Engineer: The surface this nanobody covers is mostly helical, with loops at its edges and hydrophobic side chains lying among charged ones. It belongs to MJ1213, an uncharacterized protein from Methanocaldococcus jannaschii.

The target sequence is: MKDRKILNEILSNTINELNLNDKKANIKIKIKPLKRKIASISLTNKTIYINKNILPYLSDEEIRFILAHELLHLKYGKYHINEFEEELLFLFPNKEAILINLINKLHQKK

The starting nanobody is: EVQLVESGGGVVQPGGSLRLSCAASGFTISNYYTYWYRQAAGIERELIASISPGGATAYVDSVKGRFTISRDNSENTMYLQMNSLRAEDTGLYYCARPRGPSPSILDLDLYWGQGTLVTVSS

Here is the predicted structure of the unmutated complex.
């Protein structure tokens, strides 16, 4: 089980990497069951939801990728525009490899 | 209605090549992450290749250097070029995309095609 402190540390570091500190984002993480999603963000509630059933199988790098992906929605809105994809690739030059391994890991876990 | 239709499967000898097609309708293929999966008998489906809306590609290690995913946006079609085929590549090949809002990378709920059979045998 991932330590809550570790999750909050990764979140804080990712906010810094994305230059989101100045947005006064009071972003929090909630862990709950999600239907066929790894994570989601509520822009209204400023909350990232992480799927309770998947979290135990995630590495710290995968959590960092997931948090960065959700936080970019705060910066660019709900759609994946070119700037969204470019910034994600800049932070994670291997993001497609991370993605494909993550998806296959999750198809093997039920 | 969203549809994905795979074609191009067949029987080929080891070392041979095949090109699979995934014709998309009901959506613009370049607005979504799209995937190739394969399924050998008795095994769960495996994601083997992906292409992003921006055209970035990824592959599992077992197909890297042998398979190439590509897309023709004017034909609304995705392709999988399979070279240096091996017996272990035998299976049903499916294309897929996320069901969620375009373009979603973390949505595990997918639209699927019906599959096209690839058999690699001597």
């Amino acid at each position: 089980m991932k330590d809550r402190k570790i999750l909050n540390e990764i979140l804080s570091n990712t906010i810094n990497e994305l230059n989101l500190n100045d947005k006064k984002a009071n972003i929090k993480i909630k862990i709950k069951p999600l239907k066929r999603k790894i994570a989601s963000i509520s822009l209204t509630n400023k909350t990232i939801y992480i799927n309770k059933n998947i979290l135990p199988y995630l590495s710290d790098e995968e959590i960092r990728f997931i948090l960065a992906h959700e936080l970019l929605h705060l910066k660019y809105g709900k759609y994946h525009i070119n700037e969204f994809e470019e910034e994600l690739l800049f932070l994670f030059p291997n993001k497609e490899a991370i993605l494909i391994n993550l998806i296959n890991k999750l198809h093997q876990k039920k | 209605e969203v549809q994905l239709v795979e074609s191009g499967g067949g029987v080929v000898q080891p070392g041979g090549s095949l090109r699979l097609s995934c014709a998309a309708s009901g959506f613009t293929i370049s607005n979504y992450y799209t995937y190739w999966y394969r399924q050998a008998a008795g095994i769960e489906r495996e994601l083997i290749a992906s292409i992003s809306p921006g055209g970035a590609t990824a592959y599992v290690d077992s197909v890297k250097g042998r398979f190439t995913i590509s897309r023709d946006n004017s034909e609304n079609t995705m392709y999988l070029q399979m070279n240096s085929l091996r017996a272990e590549d035998t299976g049903l090949y499916y294309c897929a995309r996320p069901r969620g809002p375009s373009p979603s990378i973390l949505d595990l709920d997918l639209y699927w095609g019906q599959g096209t059979l690839v058999t690699v045998s001597s």

How should I read the comparisons?

Analyst: All structures and binding effects here are predicted by computation, and none is measured. Each variant is compared with the template, the best design up to that point. Residues are numbered sequentially along each chain, without an antibody numbering scheme.

Engineer: What happens in CDR3 with threonine in place of Asp107 and isoleucine in place of Leu108?

Analyst: The variant ranks higher and becomes the template. Aspartate only grazes the target's Arg36, whereas threonine hydrogen-bonds to its backbone. Isoleucine keeps leucine's backbone bond to that arginine, while its packing moves from the target's Ile103 toward His107 and Lys110. Either mutation could be responsible.

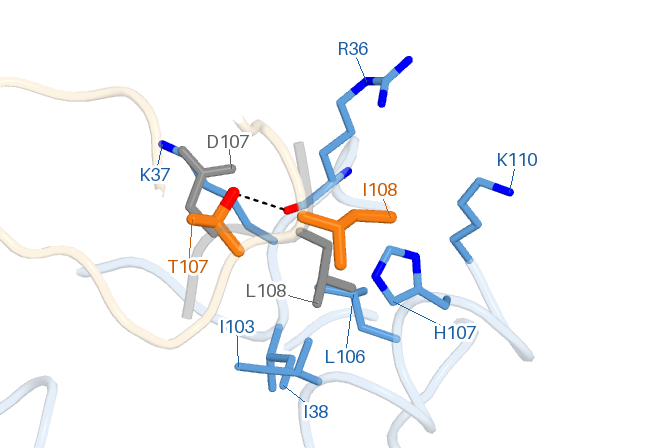
Threonine in place of Asp107 and isoleucine in place of Leu108, with old side chains gray, new ones orange, and target residues including Arg36, His107 and Lys110 blue. Here and below, any dashes link polar atoms that lie close in one sampled model; a bond that most other predictions lack is treated as absent in the text.

Engineer: And glycine in place of Ala56, in CDR2?

Analyst: That is predicted to be highly advantageous, and it is carried forward. Alanine rests against the target's Glu96, which glycine hardly reaches. The binder's Ser52 now hydrogen-bonds to Glu96, while its Tyr33 leaves that glutamate and settles against the target's Glu85. Removing the methyl group plausibly makes room for this arrangement.

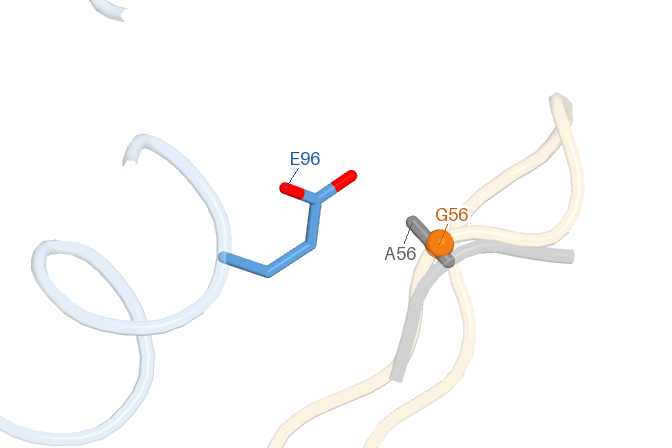
Glycine in place of Ala56, beside the target's Glu96.

Engineer: What about serine in place of Thr107 with valine in place of Ile108?

Analyst: The pair is far inferior by the score. Serine lies against the target's Lys37 and lacks threonine's bond to the Arg36 backbone, while valine keeps isoleucine's packing partners. Trimming both side chains may loosen this end of CDR3.

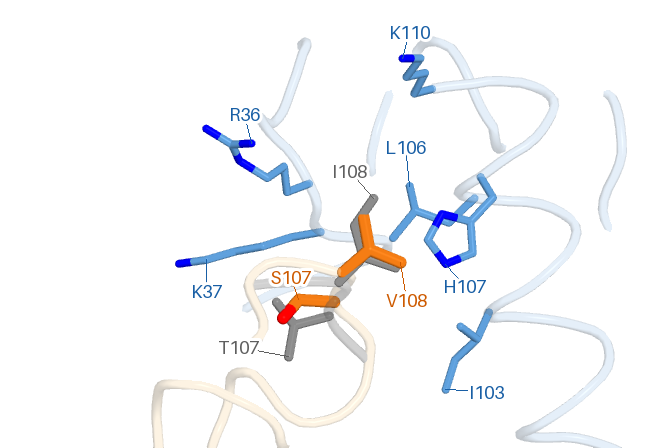
Serine in place of Thr107 and valine in place of Ile108, near the target's Arg36, Lys37 and His107.

Engineer: How does tryptophan fare in place of both Ile105 and Asp109 in CDR3?

Analyst: It gives a much poorer predicted binder. Trp105 keeps isoleucine's contacts with the target's His69 and Leu99 and also reaches Phe65 and Leu88. Trp109 lies against the target's Arg36 but cannot form aspartate's salt bridge. The lost charge, the added bulk or both may outweigh the extra contact.

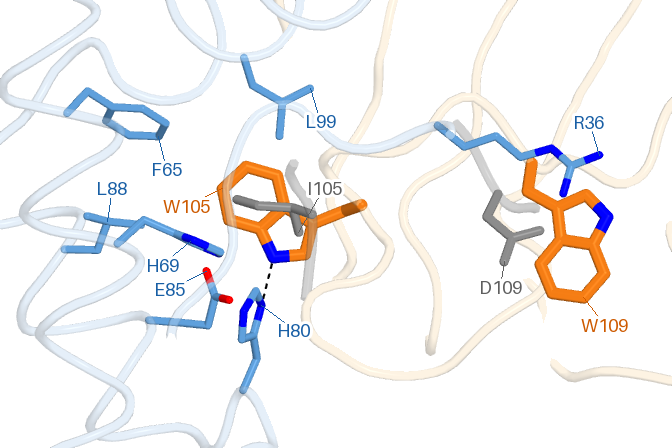
Tryptophan in place of Ile105 and Asp109, with target residues including Arg36, Phe65, His69 and Leu99.

Engineer: What does glutamate do in place of the binder's Leu106, also in CDR3?

Analyst: It is predicted to be severely damaging. Leucine pairs its backbone with the target's Ile38 and nestles among Ile38, Ile66 and His69. The glutamate variant cannot be placed reliably, so its contacts are unknown. The cost of burying a charge in a largely hydrophobic site is a likely reason.

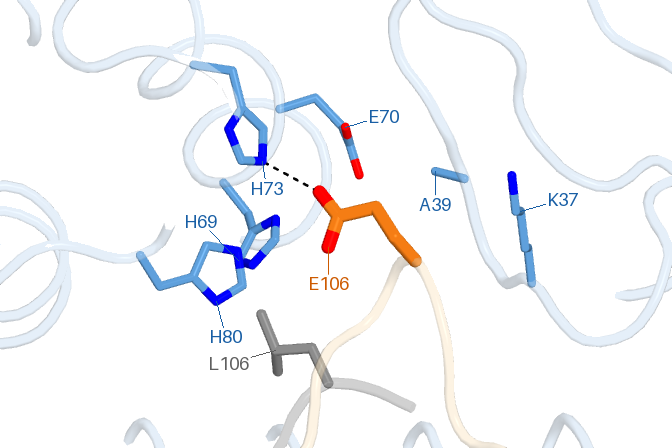
Glutamate in place of Leu106, with the old binder overlaid on the new pose near the target's Lys37, His69 and His73.

Engineer: And leucine in place of Ile105?

Analyst: That variant ranks lower. Both isomers touch the target's His69 and Leu99, so the local contacts do not explain the result. Farther away, the binder's Tyr33 loses its hold on the target's Glu85, which may contribute.

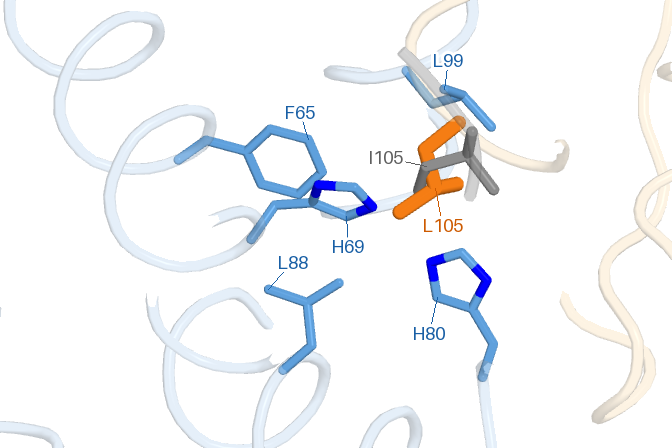
Leucine in place of Ile105, near the target's His69 and Leu99.

Engineer: Suppose we have serine in place of Gly56 and, in CDR3, glycine in place of Ser102?

Analyst: The result is inferior by the score. Ser56 presses against the target's Glu96, the binder's Ser52 loses its bond there, and its Tyr33 switches back from Glu85 to Glu96. This fits the idea that a side chain at 56 gets in the way. However, Gly102 also gives up most of serine's contact with the target's Ile81, so the cause is not isolated.

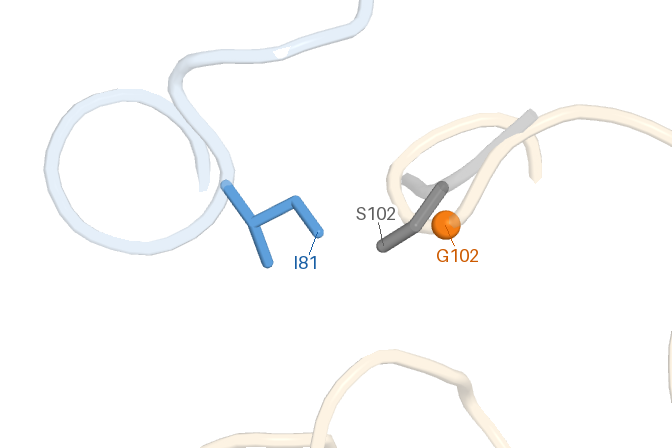
Glycine in place of Ser102, beside the target's Ile81.

Engineer: What about leucine in place of Ile108?

Analyst: Restoring the starting residue makes a poorer predicted binder. Leucine keeps the backbone bonds to the target's Arg36 and, like isoleucine, touches its Arg36, Leu106 and His107. The comparison supports isoleucine here, although these shared contacts do not reveal why.

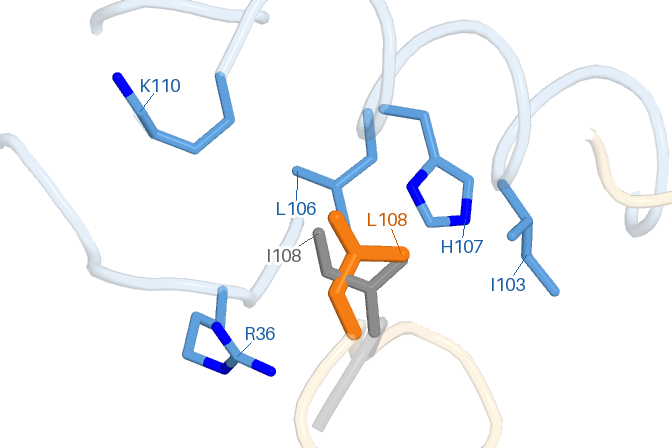
Leucine in place of Ile108, among the target's Arg36, Leu106 and His107.

Engineer: How does tyrosine in place of the binder's Leu106 compare?

Analyst: It ranks far lower. The backbone pairing with the target's Ile38 survives, but the ring trades the target's Ile66 for Phe65, Leu99 and Leu102. The binder's Tyr33 also parts from the target's Glu85. A large ring with a polar tip may fit only by disturbing the surrounding interface.

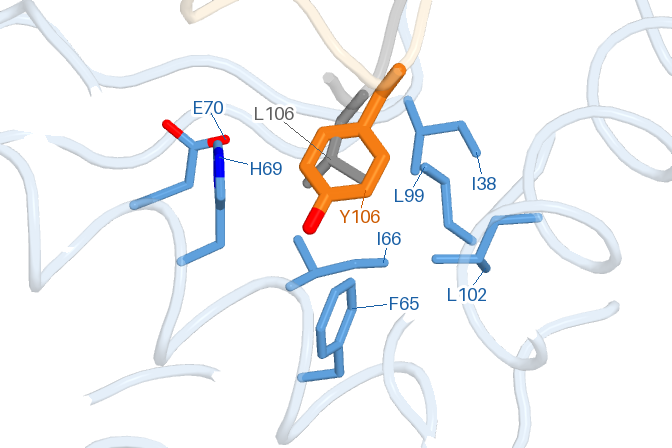
Tyrosine in place of Leu106, with target residues including Ile38, Phe65, Ile66 and Leu102.

Engineer: And valine in place of Ile108, on its own?

Analyst: This is predicted to be damaging. Valine retains the backbone bonds and the same packing partners, but may fill the space less well. The binder's Pro103 also loses a backbone bond to the target's His69. The drop is smaller than when Ser107 accompanies it, suggesting that losing Thr107 carries its own cost.

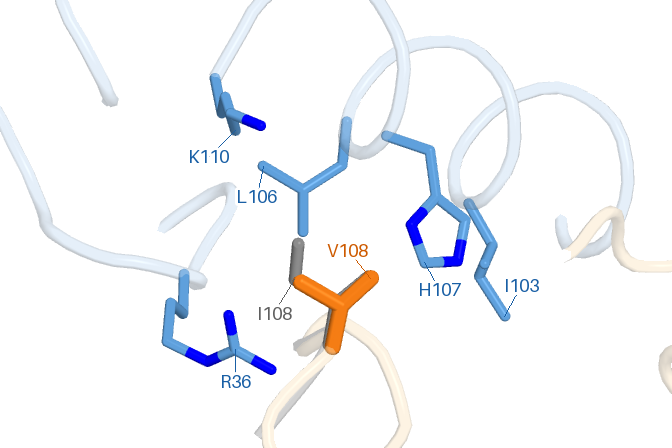
Valine in place of Ile108, near the target's Arg36, Leu106 and His107.

Engineer: What comes of leucine in place of Ala58, in CDR2, with tyrosine in place of Thr107?

Analyst: That variant is markedly inferior by the score. Leu58 still meets the target's Glu96 but exchanges Ile100 for Leu99. Tyr107 lies along the target's Arg36 and Lys37 without threonine's hydrogen bond. The whole binder shifts, breaking the bonds from its Tyr33 and Tyr37 to the target's Lys95 and His107, respectively. One or both larger side chains may not fit the earlier pose.

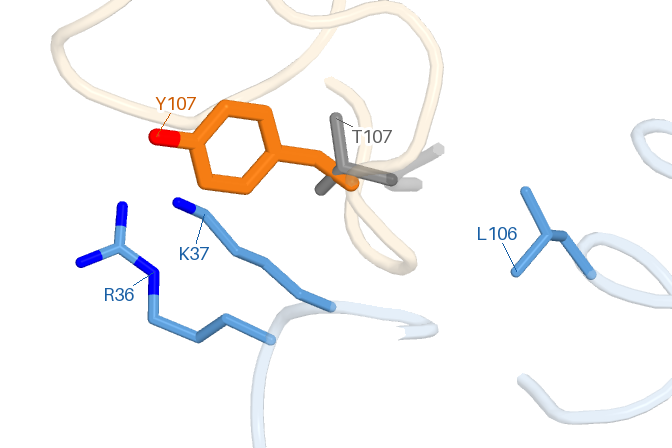
Tyrosine in place of Thr107, beside the target's Arg36, Lys37 and Leu106.

Engineer: And valine in place of the binder's Leu106?

Analyst: It ranks lower. Valine keeps the backbone pairing with the target's Ile38, but leaves Ile66 and His69 for the target's Leu102, Ile103 and Leu106. It is suitably hydrophobic, yet probably too short to reach where leucine does.

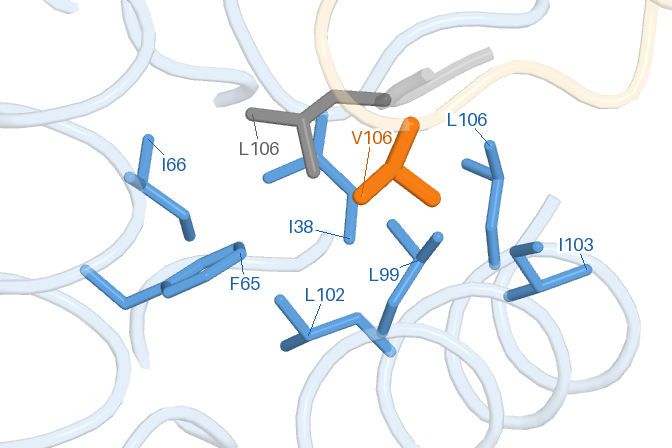
Valine in place of Leu106, with target residues including Ile38, Ile66, Leu102 and Ile103.

Engineer: What about valine in place of Pro53, in CDR2?

Analyst: This is a better predicted binder and becomes the template. Both residues sit against the target's Ile81 and Glu85, and the binder's Pro101 gains contact with the target's Lys78. Replacing proline might relax the loop, but the local contacts offer no clear explanation.

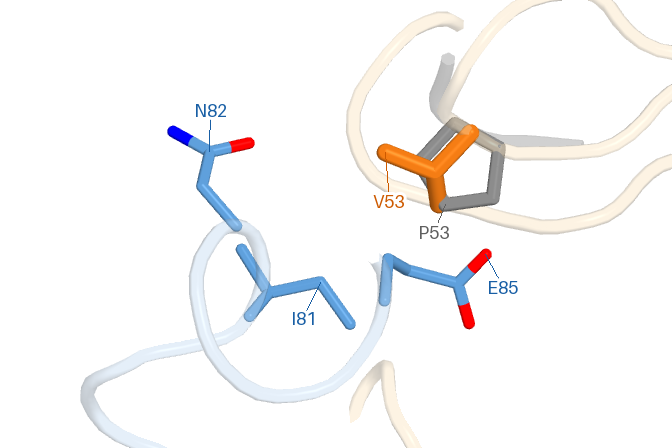
Valine in place of Pro53, near the target's Ile81, Asn82 and Glu85.

Engineer: How about arginine in place of Thr57, in CDR2, with threonine in place of Asp109?

Analyst: Together they are predicted to be strongly damaging. Either residue at 57 only brushes the target's Glu96, while Thr109 lacks aspartate's steady contact with the target's Arg36. The binder moves, and its Tyr33 and Ser52 lose their bonds to the target's Glu85 and Glu96. Removing a negative charge near Arg36 may matter, though the added arginine could too.

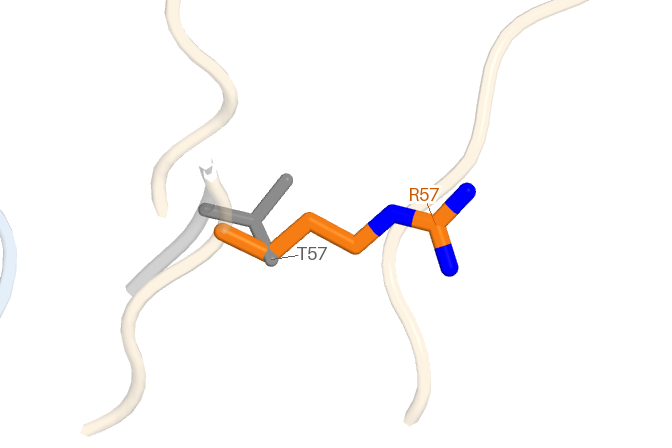
Arginine in place of Thr57, with no target residue near enough to be drawn.

Engineer: Which design ranks highest overall?

Analyst: The one carrying Val53, Gly56, Thr107 and Ile108. It is far superior to the start by the score, and its interface is predicted with confidence.

Its sequence is: EVQLVESGGGVVQPGGSLRLSCAASGFTISNYYTYWYRQAAGIERELIASISVGGGTAYVDSVKGRFTISRDNSENTMYLQMNSLRAEDTGLYYCARPRGPSPSILTIDLYWGQGTLVTVSS

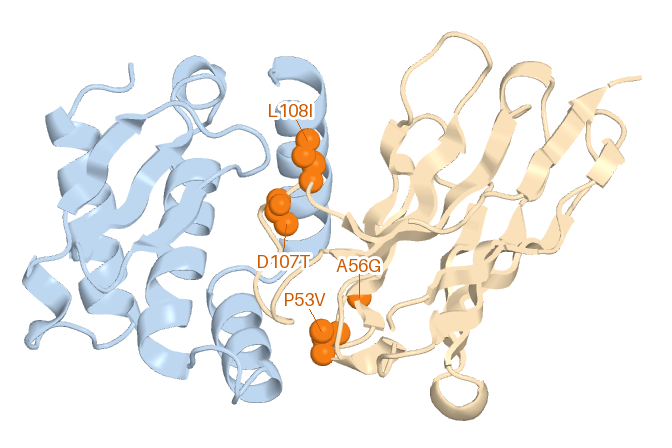
The whole final complex, with the target pale blue, the binder pale orange, and side chains that differ from the start as orange spheres.

Engineer: What does this target want from a binder?

Analyst: The predictions favor a CDR3 whose backbone pairs with the target's Arg36 and Ile38, supported by aliphatic side chains of particular shapes: isoleucine at 105, leucine at 106 and isoleucine at 108. They also favor threonine at 107 to bond with the Arg36 backbone. Keeping Asp109 near that arginine looks sensible, although its replacements appear only alongside other mutations.

In CDR2, the preference is for valine at 53 and glycine at 56, with the binder's Ser52 bonding to the target's Glu96. In CDR1, Tyr33 bonds to the target's Glu85 and Lys95. The framework contributes Leu47 and Val60 against the target's Ile100, and Tyr37 against its His107, though no variant tests those positions.

The predictions argue most clearly against glutamate or tyrosine at the binder's position 106, and also against reshaping the aliphatic trio or introducing the bulky pairs at 105 and 109 or at 58 and 107. On this surface, a side chain's fit appears to matter more than how many residues it touches.